Researcher: The target is DNA gyrase subunit A from Brevibacterium, possibly just one domain of it: MKTPGKKQPTASDAQQEETNLIGRIALLEALCTGLDRRREVLEVLEAAEDPDIALERLQDKLDLEPEGARAVLDMQLLRLTTTERDKTAAELAEAHVRLRKVRQESME

The starting binder is a nanobody: QVQLVESGGALVQPGGSLRLSCAASGFILQIVLARWYRQAPGKEREWVAGMNAEKDTTSYEDSVKGRFTISRDDARNTVYLQMNSLKPEDTAVYYCNVVADAYYWGQGTQVTVSS

Predicted structure:
């Protein structure tokens, strides 16, 4: 006979999910920033001699962490369409809702 | 159900000032990002200003930098855009956008800068 109701996520499982969500949120925020400021992203790219210089300048110009700036540079151009821009912002909101839920559950 | 409501748009002369406000029609939770966009006649809606509430940072499109200021009143959970030294090219419908517990847009407020 098994111990009824004892199989629940550990505090470590919740911490891992929170850490993963924080990372995903950071990347989505960077993508939203790049999509909002796409003219500046293009200006940086057109002025830079190579991709490493572009990455550094984009970090400074848009106040992005290296991973976020990389995500902006690597995103598919199709993300520039209106529906894809809205979808990216919606994913960011959904991730924040999930993070709040994870934090609330771990504080019971 | 909840929508953002912009207000404060008006007709002003060049060099004038306006303050736009953006408030939710109902309760919303913690704001994460706040942004202002504008759409001039015949043009795409473009980003004007943004605020990251978590990092306490603001950013501006080059043509408005130094003239416009985005801010937030935490007590009223309201976002503002202070617009100074207005120019005819600032004429547009201004939209507020907020990421919080959901992704919210406003319906827009008209700003017209003309003699």
């Amino acid at each position: 006979m098994k111990t009824p109701g004892k199989k629940q996520p550990t505090a470590s499982d919740a911490q891992q999910e929170e850490t993963n969500l924080i990372g995903r949120i950071a990347l989505l925020e960077a993508l939203c920033t790049g999509l909002d400021r796409r003219r500046e992203v293009l200006e940086v790219l057109e002025a830079a001699e190579d991709p490493d210089i572009a990455l550094e300048r984009l970090q400074d110009k848009l106040d992005l962490e290296p991973e976020g700036a990389r995500a902006v540079l690597d995103m598919q151009l199709l993300r520039l369409t209106t529906t894809e821009r809205d979808k990216t912002a919606a994913e960011l909101a959904e991730a924040h809702v999930r993070l709040r839920k994870v934090r609330q559950e771990s504080m019971e | 159900q909840v929508q953002l409501v912009e207000s404060g748009g008006a007709l002003v002369q060049p060099g004038g000032s306006l303050r736009l406000s953006c408030a939710a029609s109902g309760f919303i939770l913690q704001i994460v990002l706040a942004r202002w966009y504008r759409q001039a006649p015949g043009k795409e809606r473009e980003w004007v200003a943004g605020m990251n509430a978590e990092k306490d940072t603001t950013s501006y499109e080059d043509s408005v930098k130094g003239r416009f200021t985005i801010s937030r009143d935490d007590a009223r959970n309201t976002v503002y855009l202070q617009m100074n030294s207005l120019k005819p090219e600032d004429t547009a419908v201004y939209y507020c956008n907020v990421v919080a517990d959901a992704y919210y847009w406003g319906q827009g407020t008209q700003v017209t800068v003309s003699s």

How does it sit?

Modeller: Against a largely helical surface. On one side, binder R35 forms a salt bridge with target D36, Y37 hydrogen-bonds to that aspartate, and W47 lies against target D36 and R37. Binder E44, E46 and D62 pair with target R38, R39 and K61, while binder E54 and D62 sit near the like charges of target E29 and E40. On the other side, binder V32, L33, V99 and Y103 cover target A89, L92, A93 and H96.

Numbering runs sequentially along each chain, with no antibody scheme. Every structure and binding effect here is computed, not measured. Each step is compared with the reference, the best design so far.

Researcher: The first step is S59E with A100S. Binder S59 grazes target R37, and the backbone of binder A100 hydrogen-bonds to target R100. Good idea or bad idea for binding?

Modeller: Bad idea; predicted binding drops, so the reference stays. E59 gains a salt bridge to target R37, S100 keeps the backbone bond, and binder L29 settles against target R100. These contacts don't explain the loss.

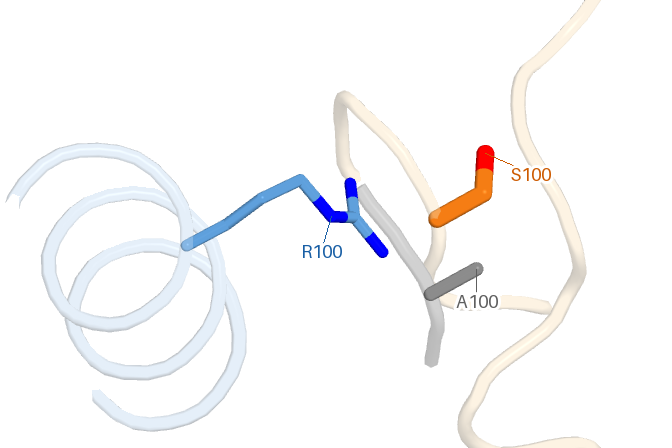
A100S beside target R100, with the old side chain gray, the new one orange and the target's residues blue. Throughout, dashed lines are the polar contacts of just the one model drawn; only those that persist from model to model count as bonds in the text.

Researcher: Binder Q30 brushes target R100, and binder D101 brushes target A93, V97 and R100. Does the Q30Y, D101V variant weaken or strengthen the association?

Modeller: It weakens it greatly in the prediction, leaving no reliable placement of the binder. Losing an acid near the target's arginine may matter, but so may the bulky tyrosine.

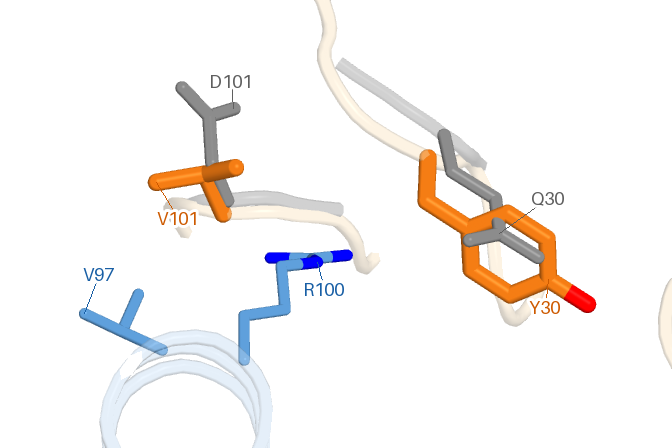
D101V and Q30Y laid onto the reference's pose, with target V97 and R100.

Researcher: Binder N52 lightly touches target E29, and binder A100 has its backbone bond. Do N52Y and A100D strengthen or weaken the complex?

Modeller: They are predicted to weaken it. Y52 only skims target E29, T33 and D36. D100 skims target A93, V97 and R100 without the backbone bond, and binder E44 loses its salt bridge. Glancing contacts probably make poor replacements for those polar ones.

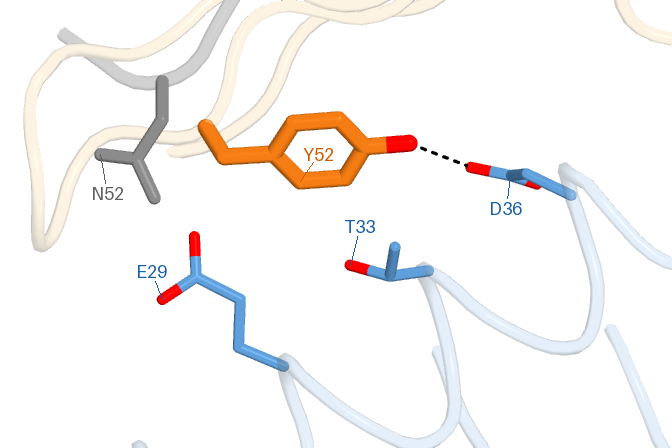
N52Y with target E29, T33 and D36.

Researcher: R35K changes the binder's salt-bridge partner for target D36, and D101L changes its aspartate near target R100. Good idea or bad?

Modeller: Bad; computed binding falls sharply, and the docking becomes uncertain. Lysine keeps the charge but lacks arginine's flat, forked end, which suits a carboxylate. Still, either swap could be responsible.

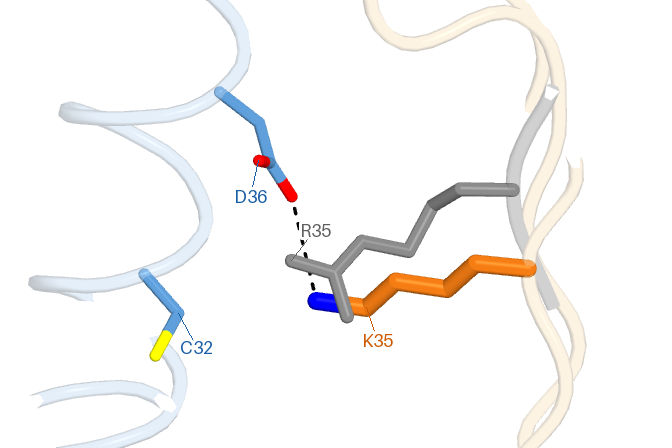
R35K with target C32 and D36.

Researcher: Binder Q30 grazes target R100, and binder K55 has no lasting contact. Does the Q30R, K55G variant associate more weakly or more strongly?

Modeller: More weakly, by prediction. R30 puts a positive charge beside target R100, G55 makes no lasting contact either, and the binder's E44 salt bridge goes. Repulsion between the arginines is a plausible contributor.

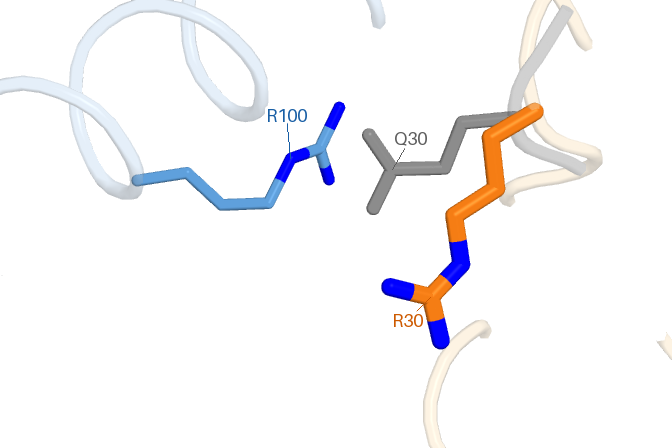
Q30R near target R100, with the old binder laid onto the new pose.

Researcher: Now R35K, S59D and A100D, at binder positions that meet target D36, R37 and R100 respectively. Is the complex stronger or weaker?

Modeller: Much weaker in the model, with no dependable binding arrangement. R35K now features in a collapse with D101 intact, which casts more suspicion on the lysine, though the new aspartates could contribute.

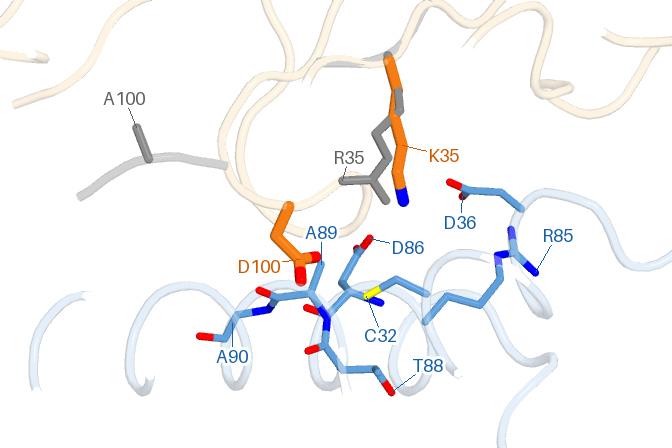
A100D and R35K laid onto the reference's pose, with target residues including C32, D36, D86 and A89.

Researcher: What about S59L, D101Q and Y103E? Binder S59 grazes target R37, D101 lies by target V97 and R100, and Y103 rests on target A89. Good idea or bad?

Modeller: Bad; expected affinity drops steeply, and the binder finds no clear seat. Glutamate would bring a charge to a small nonpolar patch near target D86, and D101's charge is gone again. The effects can't be separated.

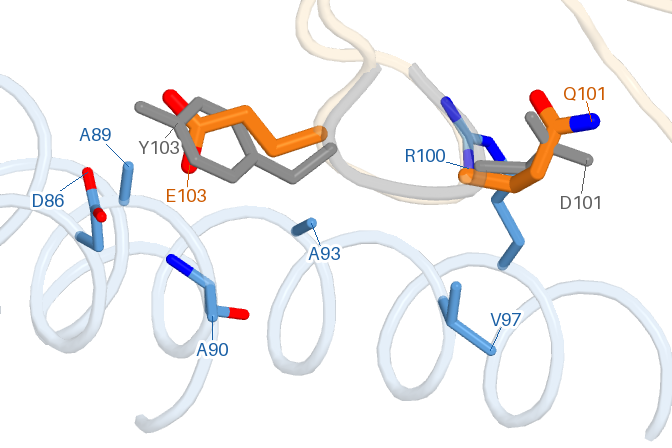
Y103E and D101Q laid onto the reference's pose, with target D86, A89, A90, A93, V97 and R100.

Researcher: Binder T57 has no stable contact, and binder A100 bonds through its backbone to target R100. Does the T57N, A100M variant weaken or strengthen the association?

Modeller: The prediction is that it weakens it. N57 just reaches target D63, and M100 only brushes target A93, without the backbone bond. The longer side chain seems to buy little packing.

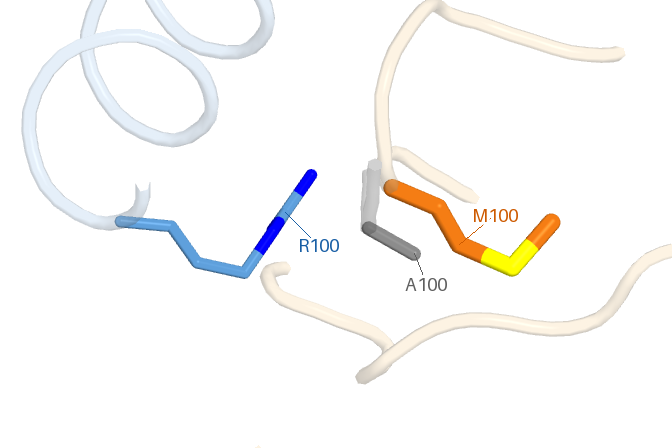
A100M with target R100.

Researcher: Binder R35 pairs with target D36, and binder A102 skims target A93. Do R35H and A102Y strengthen or weaken the complex?

Modeller: They weaken the modelled complex severely, and its geometry is unresolved. Histidine is shorter and mostly neutral, so it probably can't maintain the salt bridge. Tyrosine might also crowd the helix. The starting design remains the reference.

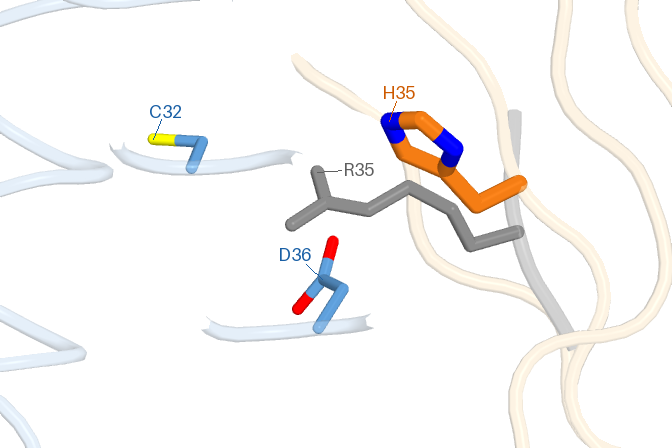
R35H with target C32 and D36.

Researcher: Next, L29S and E54V. Binder L29 makes no persistent contact, and binder E54 sits near target E29. Good idea or bad?

Modeller: Good idea; predicted affinity rises, and this becomes the reference. S29 grazes target R100, and V54 grazes target H96. Removing an acid from beside another acid is the likeliest benefit, though neither swap is tested alone. The binder's E44 salt bridge disappears here too, so it looks dispensable.

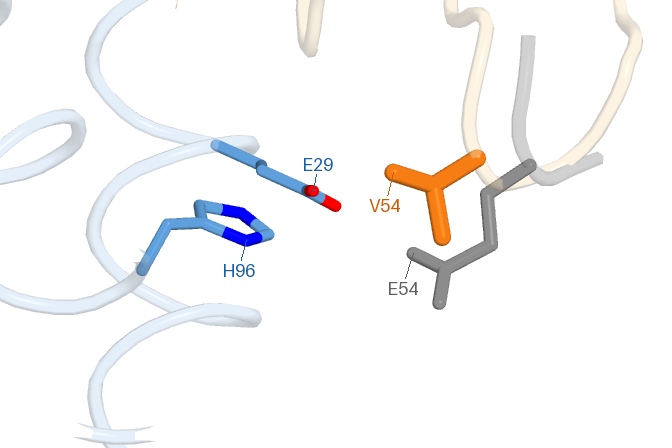
E54V with target E29 and H96.

Researcher: In this reference, binder L33 lies against target L92, and binder D101 brushes target A93 and V97. Does the L33A, D101P variant weaken or strengthen the association?

Modeller: It is computed to weaken it greatly, with no trustworthy placement. Alanine gives up hydrophobic reach, and proline may distort CDR3. D101 no longer touches target R100 in the reference, so any importance it has could lie in shaping the loop.

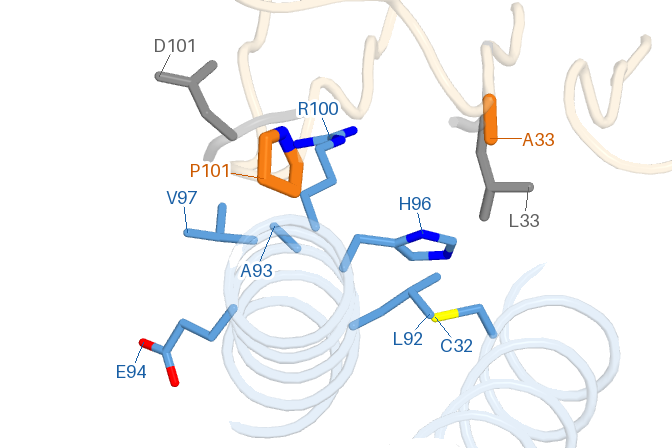
D101P and L33A laid onto the reference's pose, with target residues including L92, A93, H96 and V97.

Researcher: Binder V32 rests on target H96, and binder A100 now just skims target A93. Do V32A and A100S strengthen or weaken the complex?

Modeller: They weaken it by a large predicted margin. Yet A32 still meets target H96, S100 bonds through its backbone to target R100, and binder N52 gains a hydrogen bond to target E29. Alanine may cover the histidine less well, but the contacts don't account for so large a drop.

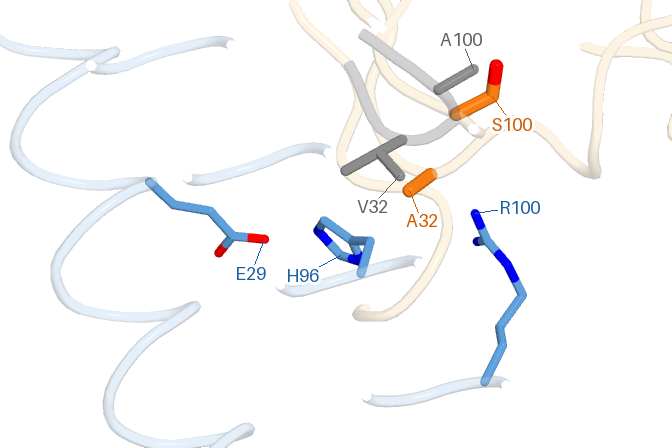
V32A and A100S with target E29, H96 and R100.

Researcher: Take R35Y and Y103I. Binder R35 bridges to target D36, and binder Y103 now lies against target D86 and A89. Good idea or bad?

Modeller: Bad; modelled binding plunges, and no convincing arrangement emerges. Tyrosine can't supply a positive charge for target D36. Like lysine and histidine, it may be a poor substitute for arginine, although I103 could share the blame.

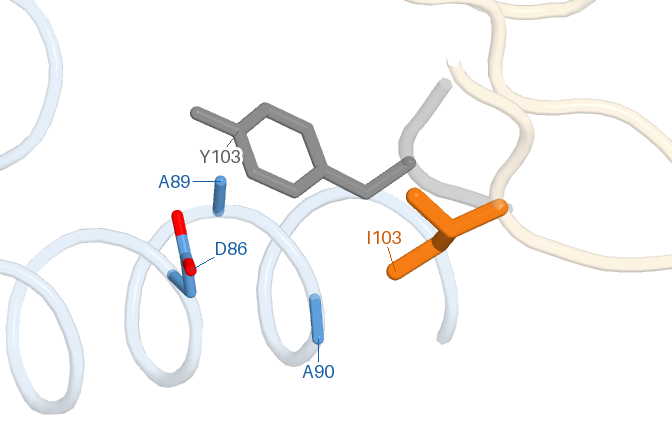
Y103I with target D86, A89 and A90.

Researcher: Binder S59 grazes target R37, and binder V99 covers target L92 and A93. Does the S59E, V99T variant weaken or strengthen the association?

Modeller: It is expected to weaken it. E59 bridges to target R37 but also approaches the negative target D63. T99 keeps target A93 and loses L92, while binder Y103 adds target A90. Trading a methyl for a hydroxyl probably suits this nonpolar patch poorly.

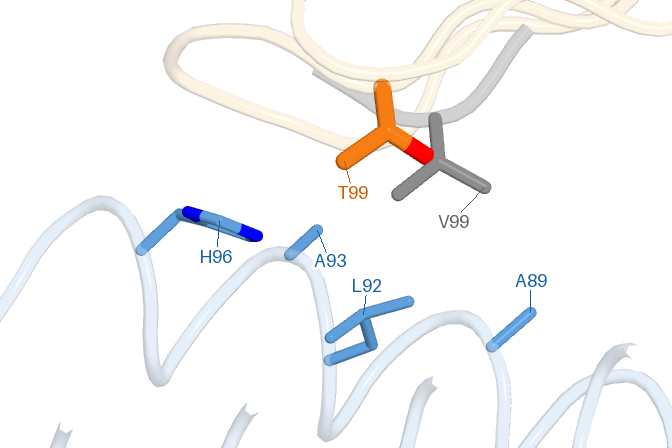
V99T with target A89, L92, A93 and H96.

Researcher: Binder V32 sits on target H96, and binder A53 has no regular contact. Do V32Y and A53F strengthen or weaken the complex?

Modeller: They strengthen the predicted complex, and both carry into the new reference. Y32 stays on target H96 and adds a hydrogen bond to target R100. Binder N52 bonds to target E29, and binder Y103 gains target A90. Tyrosine's ring and hydroxyl plausibly serve both the histidine and the arginine. F53 has no regular contact either, though an indirect effect is possible.

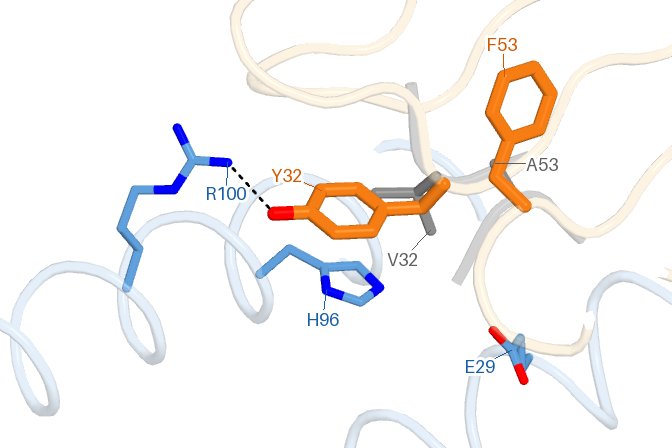
V32Y and A53F with target E29, H96 and R100.

Researcher: Now N52Q, V99I and Y103N. Binder N52 bonds to target E29, V99 covers target L92 and A93, and Y103 covers target D86, A89 and A90. Good idea or bad?

Modeller: Good idea; computed affinity rises, and all three are kept. I99 extends to target A89 while retaining L92 and A93, and binder R35 now also nestles against target D36. Meanwhile, Q52 loses its bond and only grazes target T33, N103 keeps just target A89, and binder L33 loses its packing with target L92. Isoleucine's extra nonpolar bulk may outweigh those losses, but no variant isolates it.

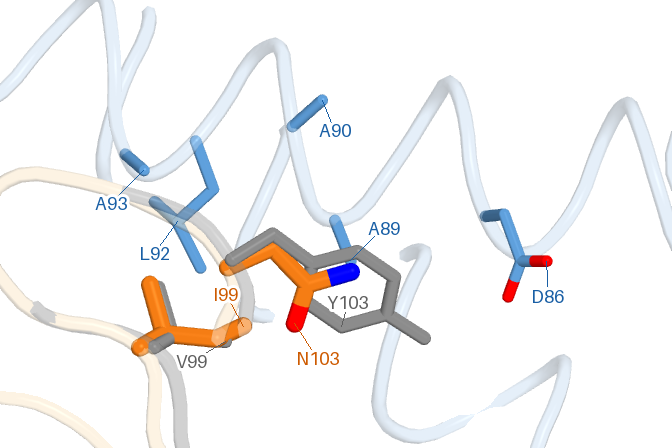
Y103N and V99I with target D86, A89, A90, L92 and A93.

Researcher: Which design is best overall?

Modeller: That last one, carrying L29S, V32Y, N52Q, A53F, E54V, V99I and Y103N. It is predicted to bind far better than the start, with a confidently modelled interface: QVQLVESGGALVQPGGSLRLSCAASGFISQIYLARWYRQAPGKEREWVAGMQFVKDTTSYEDSVKGRFTISRDDARNTVYLQMNSLKPEDTAVYYCNVIADANYWGQGTQVTVSS

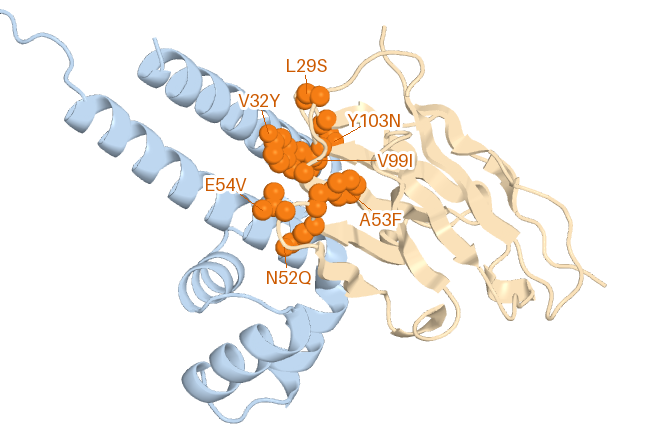
The final complex, with the target pale blue, the binder pale orange and the side chains that differ from the start as orange spheres.

Researcher: So what does this target want from a binder?

Modeller: The predictions favor binder R35, Y37 and W47 gathered around target D36, supplying a positive charge, a hydrogen bond and aromatic packing. They favor a branched hydrophobic residue such as isoleucine at binder 99, over target A89, L92 and A93, and tyrosine at binder 32, for target H96 and R100. Binder 103 also meets target A89, where asparagine can suffice.

They argue against replacing binder R35 or D101, since every such variant loses its placement, and nothing tried at binder 100 beats alanine. They also discourage an acid near target E29, a positive charge beside target R100, a smaller residue at binder 32 and a polar one at binder 99. An added salt bridge from binder 59 brings no net gain in either variant that makes it. All these swaps come in combinations, so each individual preference remains an inference.